Q: The target is a phosphatase from Legionellales, possibly just one domain of it.

Target sequence: MKHYMHIANQIPKMEMKADAQAQAWARSARNVLIITNESIAETLTQANATAKRQNQPPLFCLPAGQHLTAKTLNDLIIKTYNNLSSQQSDKDNMTVSEIAWLGVMQQYACTKDGASAAKTKPQAMQHMQALLDF

Starting minibinder sequence: SIRAIVPAVLRKNEAKFEELFSFLEALEKAVDDDDDDAAEAVEAGLQRLVASFRFKRRKRIRQIFSTVDRERRRRR

The two are predicted to dock like this:
Amino acid sequence: MKHYMHIANQIPKMEMKADAQAQAWARSARNVLIITNESIAETLTQANATAKRQNQPPLFCLPAGQHLTAKTLNDLIIKTYNNLSSQQSDKDNMTVSEIAWLGVMQQYACTKDGASAAKTKPQAMQHMQALLDF
Amino acid sequence: SIRAIVPAVLRKNEAKFEELFSFLEALEKAVDDDDDDAAEAVEAGLQRLVASFRFKRRKRIRQIFSTVDRERRRRR
Repeated sequence: MKHYMHIANQIPKMEMKADAQAQAWARSARNVLIITNESIAETLTQANATAKRQNQPPLFCLPAGQHLTAKTLNDLIIKTYNNLSSQQSDKDNMTVSEIAWLGVMQQYACTKDGASAAKTKPQAMQHMQALLDF
Repeated sequence: SIRAIVPAVLRKNEAKFEELFSFLEALEKAVDDDDDDAAEAVEAGLQRLVASFRFKRRKRIRQIFSTVDRERRRRR
């Protein structure tokens, strides 16, 4: 998590520089975060589908017509990391995947009937997703 | 249960994520040092690593959960 948060914080800083190499770094960094988040999203989506095929309870429940995207996971990773009350070193030693898993389970908890109990994303988070165009 | 195996499945890719992050930090240092030759070399390596990871990612994840399905069928 330390390295992920550093990279995420550096992207807007490098984009604001008039240096072509800094802007190239920011494009590469965005791609790395996208493929990282897409990999985690695919894993969780396949796990949830497998649980349903085996008649186990779903691991998480998305609102109808929604799916995990790189933007959704990036926002959840940052939110979940910032909400941890542990010492900075403790949460910095967690993996990106562990933080993403906690965030998905917290945000998209299922009801007792296996339906979505998910709270609608705040309007501000929807605007941040548009600005962070992955 | 599927819930119990999720952490182990996620961990299989974590070393690849850390490798990507390490390349980005090396590239950041080359940019900060204004070392254009180092920046080009690291960026070329990073682009190859990204392409290789995207090419194999979907197949690998599907293979993992296909194995989980086969193991459950054997238990029945």

A: Every structure and binding outcome here is predicted by computation, and none is measured.

Q: In the first round, is R57S likely to strengthen binding?

A: Yes, it is predicted to. R57, in the binder's second helix, lies against target E38 and S39 and forms a salt bridge with E38. Serine gives up the bridge and hydrogen bonds to S39, so a short polar side chain may fit here better than a long, flexible one. R57S is carried forward.

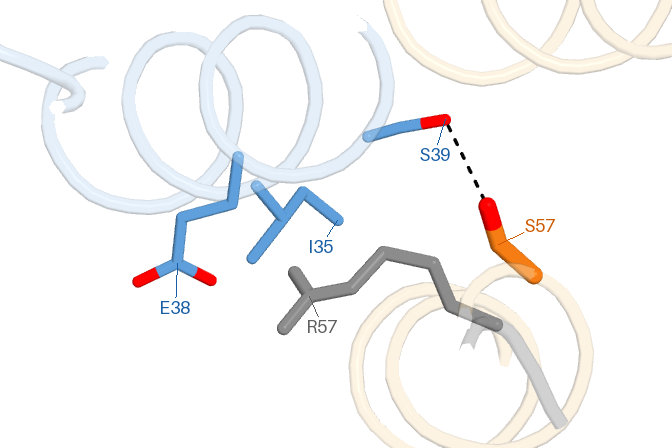
R57S is shown near target I35, E38 and S39, with the old side chain gray, the new one orange and target residues blue. Each close-up shows one of several predicted models, with close polar atoms joined by dashes; some don't hold up in repeat predictions, and the text doesn't count them.

Q: After D69P, how does the binder compare with the best design so far?

A: Predicted binding is comparable. Late in the second helix, the binder trades a salt bridge with target R53 for a backbone hydrogen bond to target Q54. Proline usually strains a helix, but this end seems to tolerate it. The substitution is not kept.

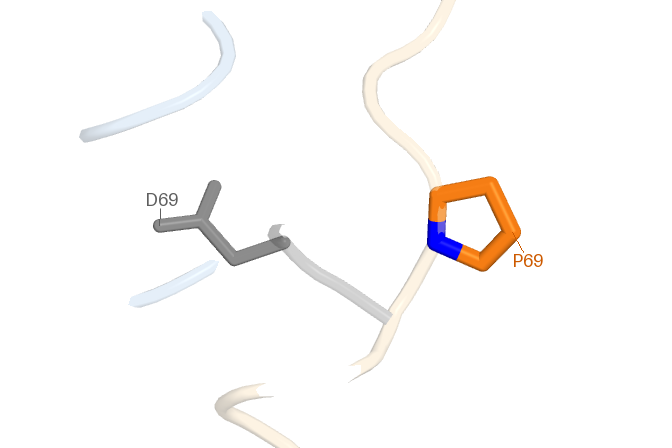
D69P is shown with the old binder laid onto the new pose and no target residue close enough to draw.

Q: Do E25H and R58N together make a better or a worse binder?

A: Neither, by prediction, and the pair is dropped. In the binder's first helix, E25H loses a hydrogen bond to target H3. In the second, asparagine touches target E42 as arginine does. Neither original side chain appears essential.

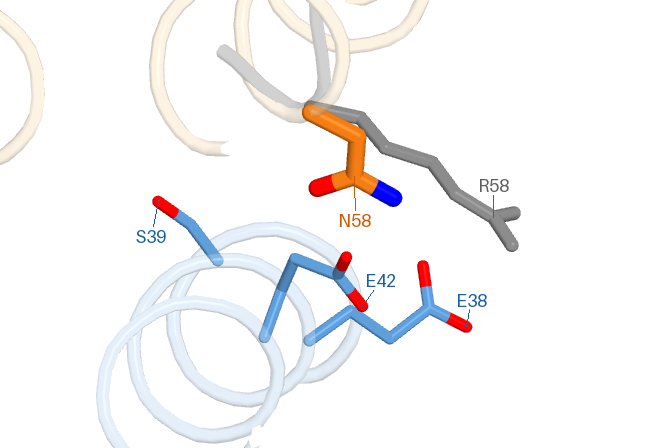
R58N is shown near target E38, S39 and E42.

Q: How does E28D alter recognition of the target?

A: Modelled recognition worsens. From the first helix, binder E28 hydrogen bonds to target H6 and Q10 and rests against W25. Aspartate keeps only the W25 contact. It has the same charge but is one carbon shorter, so it probably cannot reach those polar partners. E28 stays.

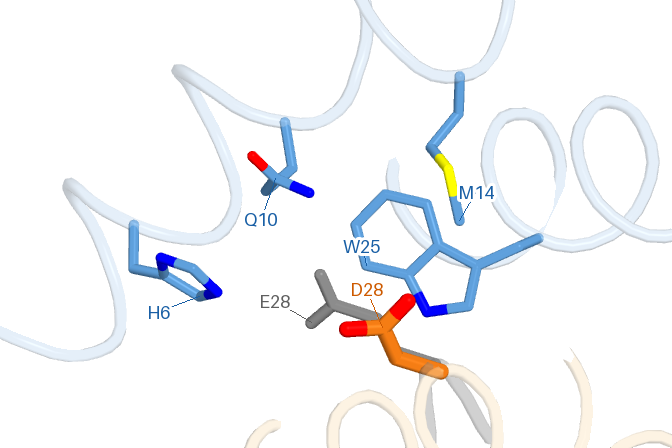
E28D is shown near target H6, Q10, M14 and W25.

Q: Does binding get worse or better with V6I and D69G?

A: Worse, the prediction says, so both are discarded. Binder V6, early in the first helix, contacts target W101, and isoleucine also reaches A47 and L59. Glycine at binder position 69 loses the salt bridge to target R53, although proline loses that too without a penalty. Crowding at position 6 or a helix loosened by glycine could be responsible, and this round cannot separate them.

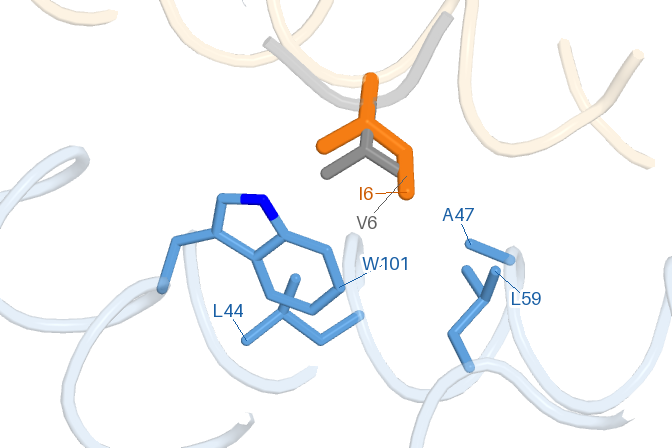
V6I is shown near target L44, A47, L59 and W101.

Q: Are L10A and E28H likely to strengthen binding?

A: No, they are predicted to be neutral, and neither is kept. Binder L10, in the first helix, nestles against target I40, T43 and S97, whereas alanine only grazes the surface. Histidine at binder position 28 leaves target H6 and Q10, lying against A24 and W25 and hydrogen bonding to S28. The whole binder shifts, which may offset the losses, so neither substitution can be assumed harmless alone.

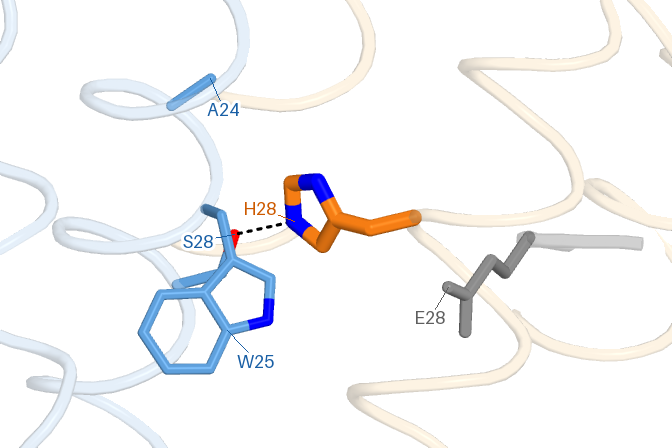
E28H is shown near target A24, W25 and S28, with the old binder laid onto the new pose.

Q: Following L24H, how does the binder compare with the best design so far?

A: It is predicted to bind far worse. Binder L24, in the first helix, sits among target I7, S28, A29 and V32, a largely nonpolar patch. Histidine keeps these neighbours and even adds a hydrogen bond to the backbone of A29, but binder L20 loses contact with target V32 and I35. Burying a polar ring probably costs more than the new bond repays, and it seems to disturb nearby packing. Leucine stays.

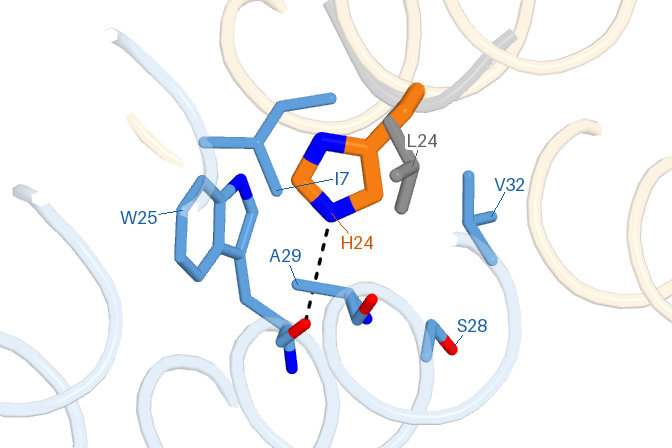
L24H is shown near target I7, W25, S28, A29 and V32.

Q: Does V50I make a better or a worse binder?

A: Neither; computed binding stays comparable. In the second helix, binder V50 touches target I35. Isoleucine also reaches target V32, but binder L46 loses its contact with that residue, so the packing may simply be redistributed. Valine is retained.

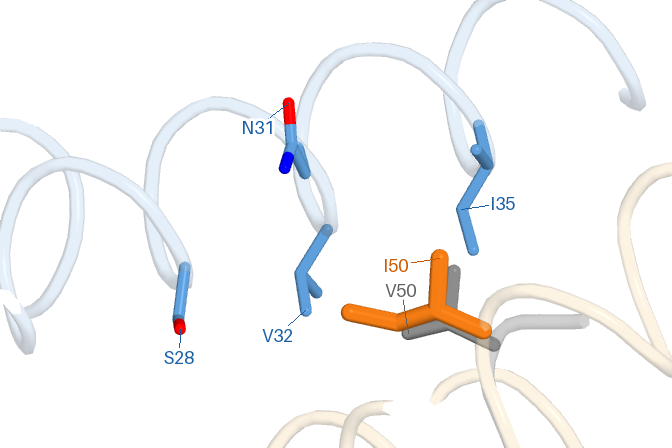
V50I is shown near target S28, N31, V32 and I35.

Q: How do L27F and R72H alter recognition of the target?

A: Predicted recognition improves, and both are carried forward. Binder L27, in the first helix, touches only target W25, while phenylalanine spreads across A24, W25 and S28. Near the end of the second helix, R72H keeps contact with target Q54 but loses the hydrogen bond to its backbone. The broader aromatic surface is a plausible source of the gain, though neither substitution is tested alone.

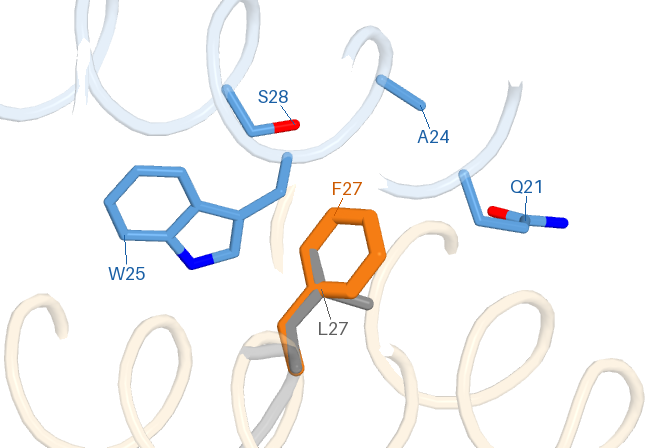
L27F is shown near target Q21, A24, W25 and S28.

Q: Does binding get worse or better with I2P and E14Q?

A: Most likely neither, according to the prediction. At the start of the binder's first helix, proline still meets target A47, T50 and A51, but loses the Q54 contact and a backbone hydrogen bond to Q56. Further along, glutamine preserves the contact with target T95 and the hydrogen bond to S97, suggesting that the charge at binder position 14 is dispensable. The pair is set aside.

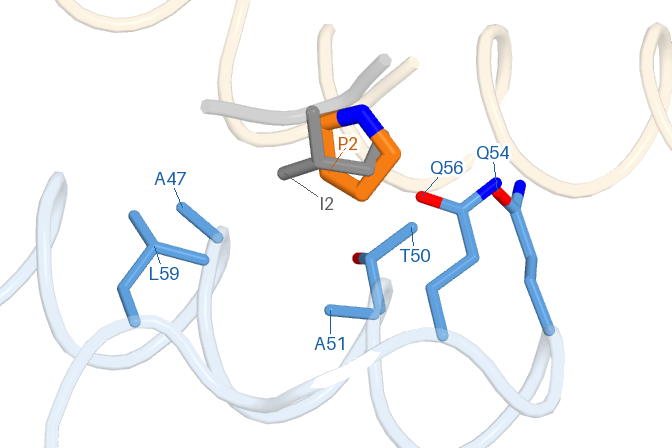
I2P is shown near target A47, T50, A51, Q54, Q56 and L59.

Q: Is F27R likely to strengthen binding?

A: No, it is expected to weaken it. Arginine still touches target A24 and W25, and adds hydrogen bonds to Q21, S28 and the backbone of A24. Such surface bonds compete with water and probably cannot make up for a flat, nonpolar ring beside the tryptophan. Binder F27 stays.

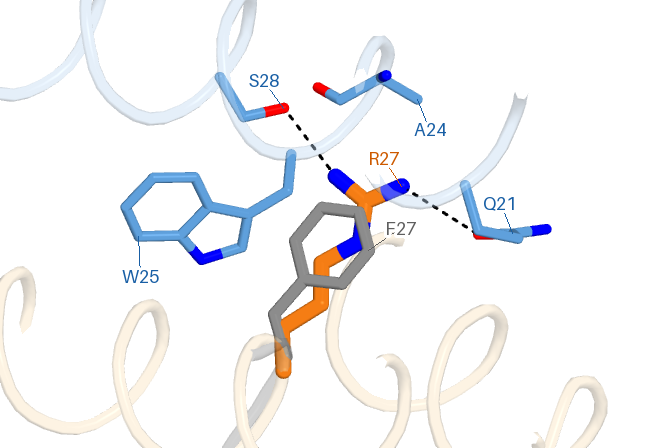
F27R is shown near target Q21, A24, W25 and S28.

Q: With V6A, how does the binder compare with the best design so far?

A: It is predicted to bind better. Valine rests on target W101, which alanine only brushes. However, binder P7 now meets target W101 and F134, and binder R11 also reaches F134. The smaller side chain may let the first helix settle against these aromatic residues, outweighing the contacts binder I2 loses with target Q54 and Q56. That would also fit the poorer result of the pair containing V6I. V6A is carried forward.

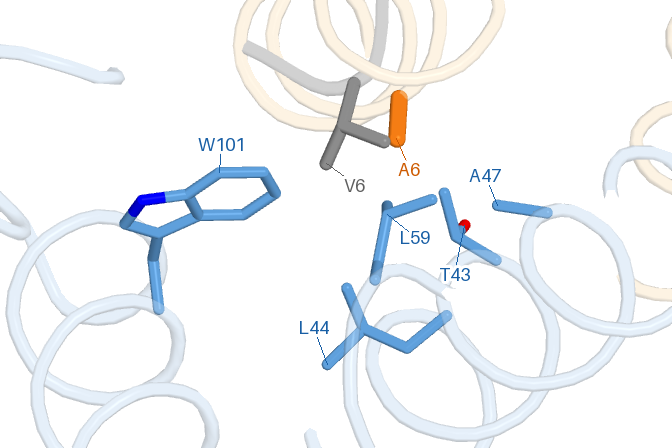
V6A is shown near target T43, L44, A47, L59 and W101.

Q: Does L10S make a better or a worse binder?

A: A worse one, by prediction. Binder L10 now fills the space by target I40, T43 and F134. Serine only skims T43 and S97, and binder R11 loses F134 as well. A small polar group probably leaves this nonpolar site underfilled. The earlier tolerance of alanine comes with a second substitution and a shifted pose, so it is a different case. Leucine is kept.

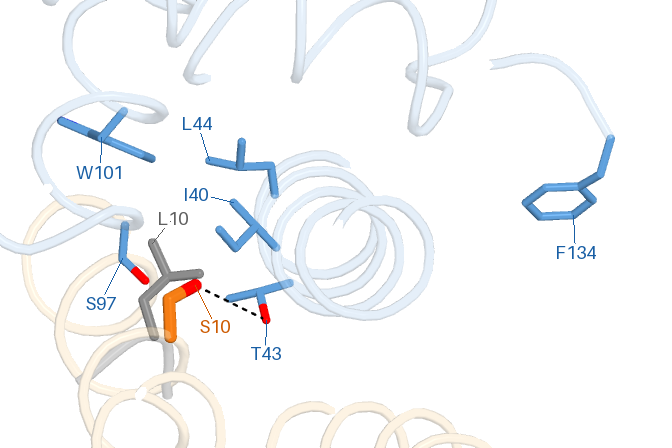
L10S is shown near target I40, T43, L44, S97, W101 and F134.

Q: How does R3K alter recognition of the target?

A: Modelled recognition is essentially unchanged. Near the start of the first helix, lysine keeps arginine's contact with target L59 and adds a salt bridge to target D133. A charge pair at the rim of an interface often gains little, which may be the case here. Arginine remains.

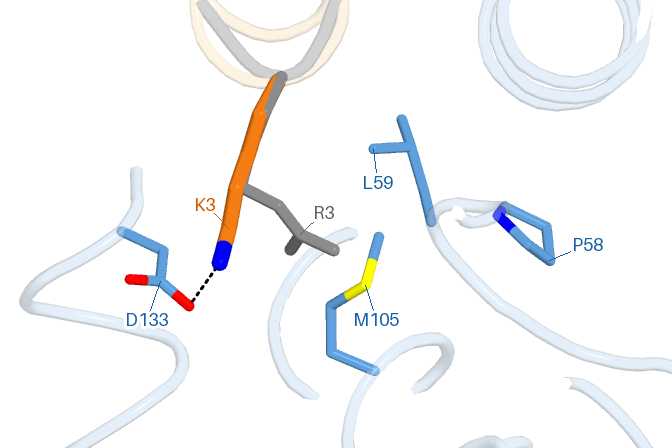
R3K is shown near target P58, L59, M105 and D133.

Q: Does binding get worse or better with E40R?

A: Neither, in the prediction. Binder E40, in the second helix, has no consistent contact with the target, and arginine comes only just within reach of target Q21. The position is probably too peripheral for its charge to matter, and the substitution is dropped.

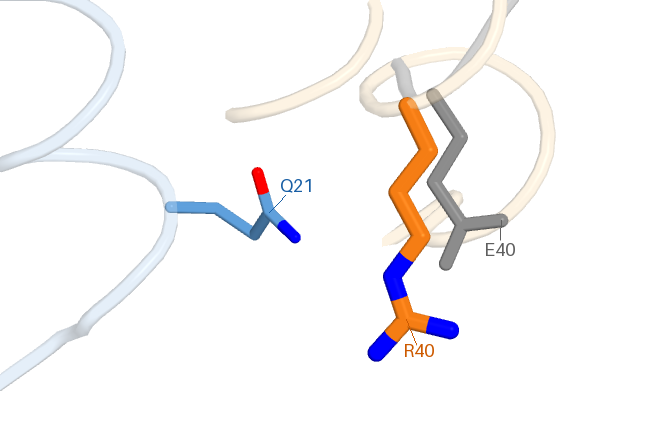
E40R is shown near target Q21.

Q: Are V50L and V68A likely to strengthen binding?

A: No, they are predicted to be neutral, and neither is adopted. Both lie in the binder's second helix. Leucine extends from target I35 to N31 and V32, while binder L20 loses I35, a trade resembling the one with V50I. Binder V68 has only marginal contact with target T50 and Q54, so alanine has little to lose.

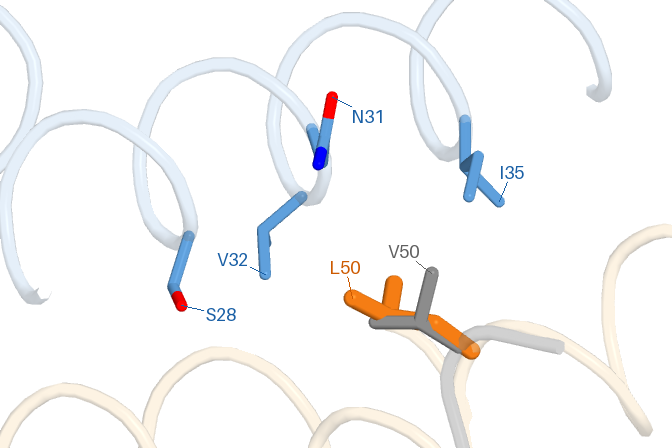
V50L is shown near target S28, N31, V32 and I35.

Q: Which design is the best overall?

A: The one carrying V6A, L27F, R57S and R72H. It is predicted to bind far better than the starting design, and its interface is modelled with confidence.

Its sequence: SIRAIAPAVLRKNEAKFEELFSFLEAFEKAVDDDDDDAAEAVEAGLQRLVASFRFKSRKRIRQIFSTVDREHRRRR

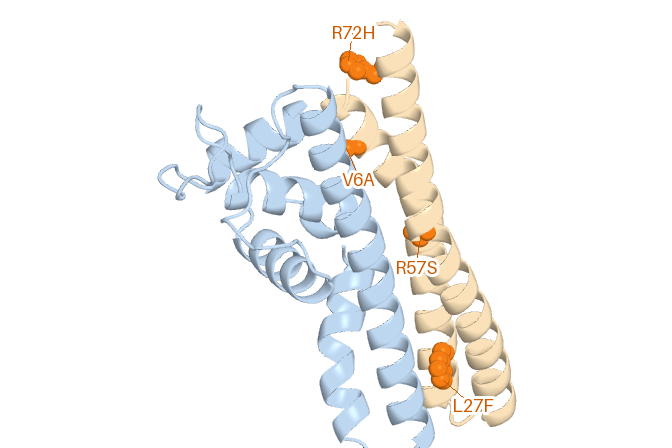
The whole final complex is shown with the target pale blue, the binder pale orange and the side chains that differ from the start as orange spheres.

Q: What does this target want from a binder?

A: The predictions favor a nonpolar face along the binder's first helix, with leucine at 24 against target I7, A29 and V32, leucine at 10 against target I40 and F134, and phenylalanine at 27 beside target W25. Binder F17, L20 and F21 extend that face, and F53, I61 and F65 support it from the second helix, though none of these is varied.

They also favor a small residue at binder position 6 near target W101, serine at 57 to bond with target S39, and, in this pose, glutamate at 28 to reach target H6 and Q10. Binder positions 3, 40 and 50 appear tolerant of the substitutions tried.

The changes to avoid are polar or charged replacements at binder positions 10, 24 and 27, and shortening E28 to aspartate. Extra hydrogen bonds or salt bridges do not by themselves improve predicted binding, and a close fit to the target's nonpolar patches seems to matter more.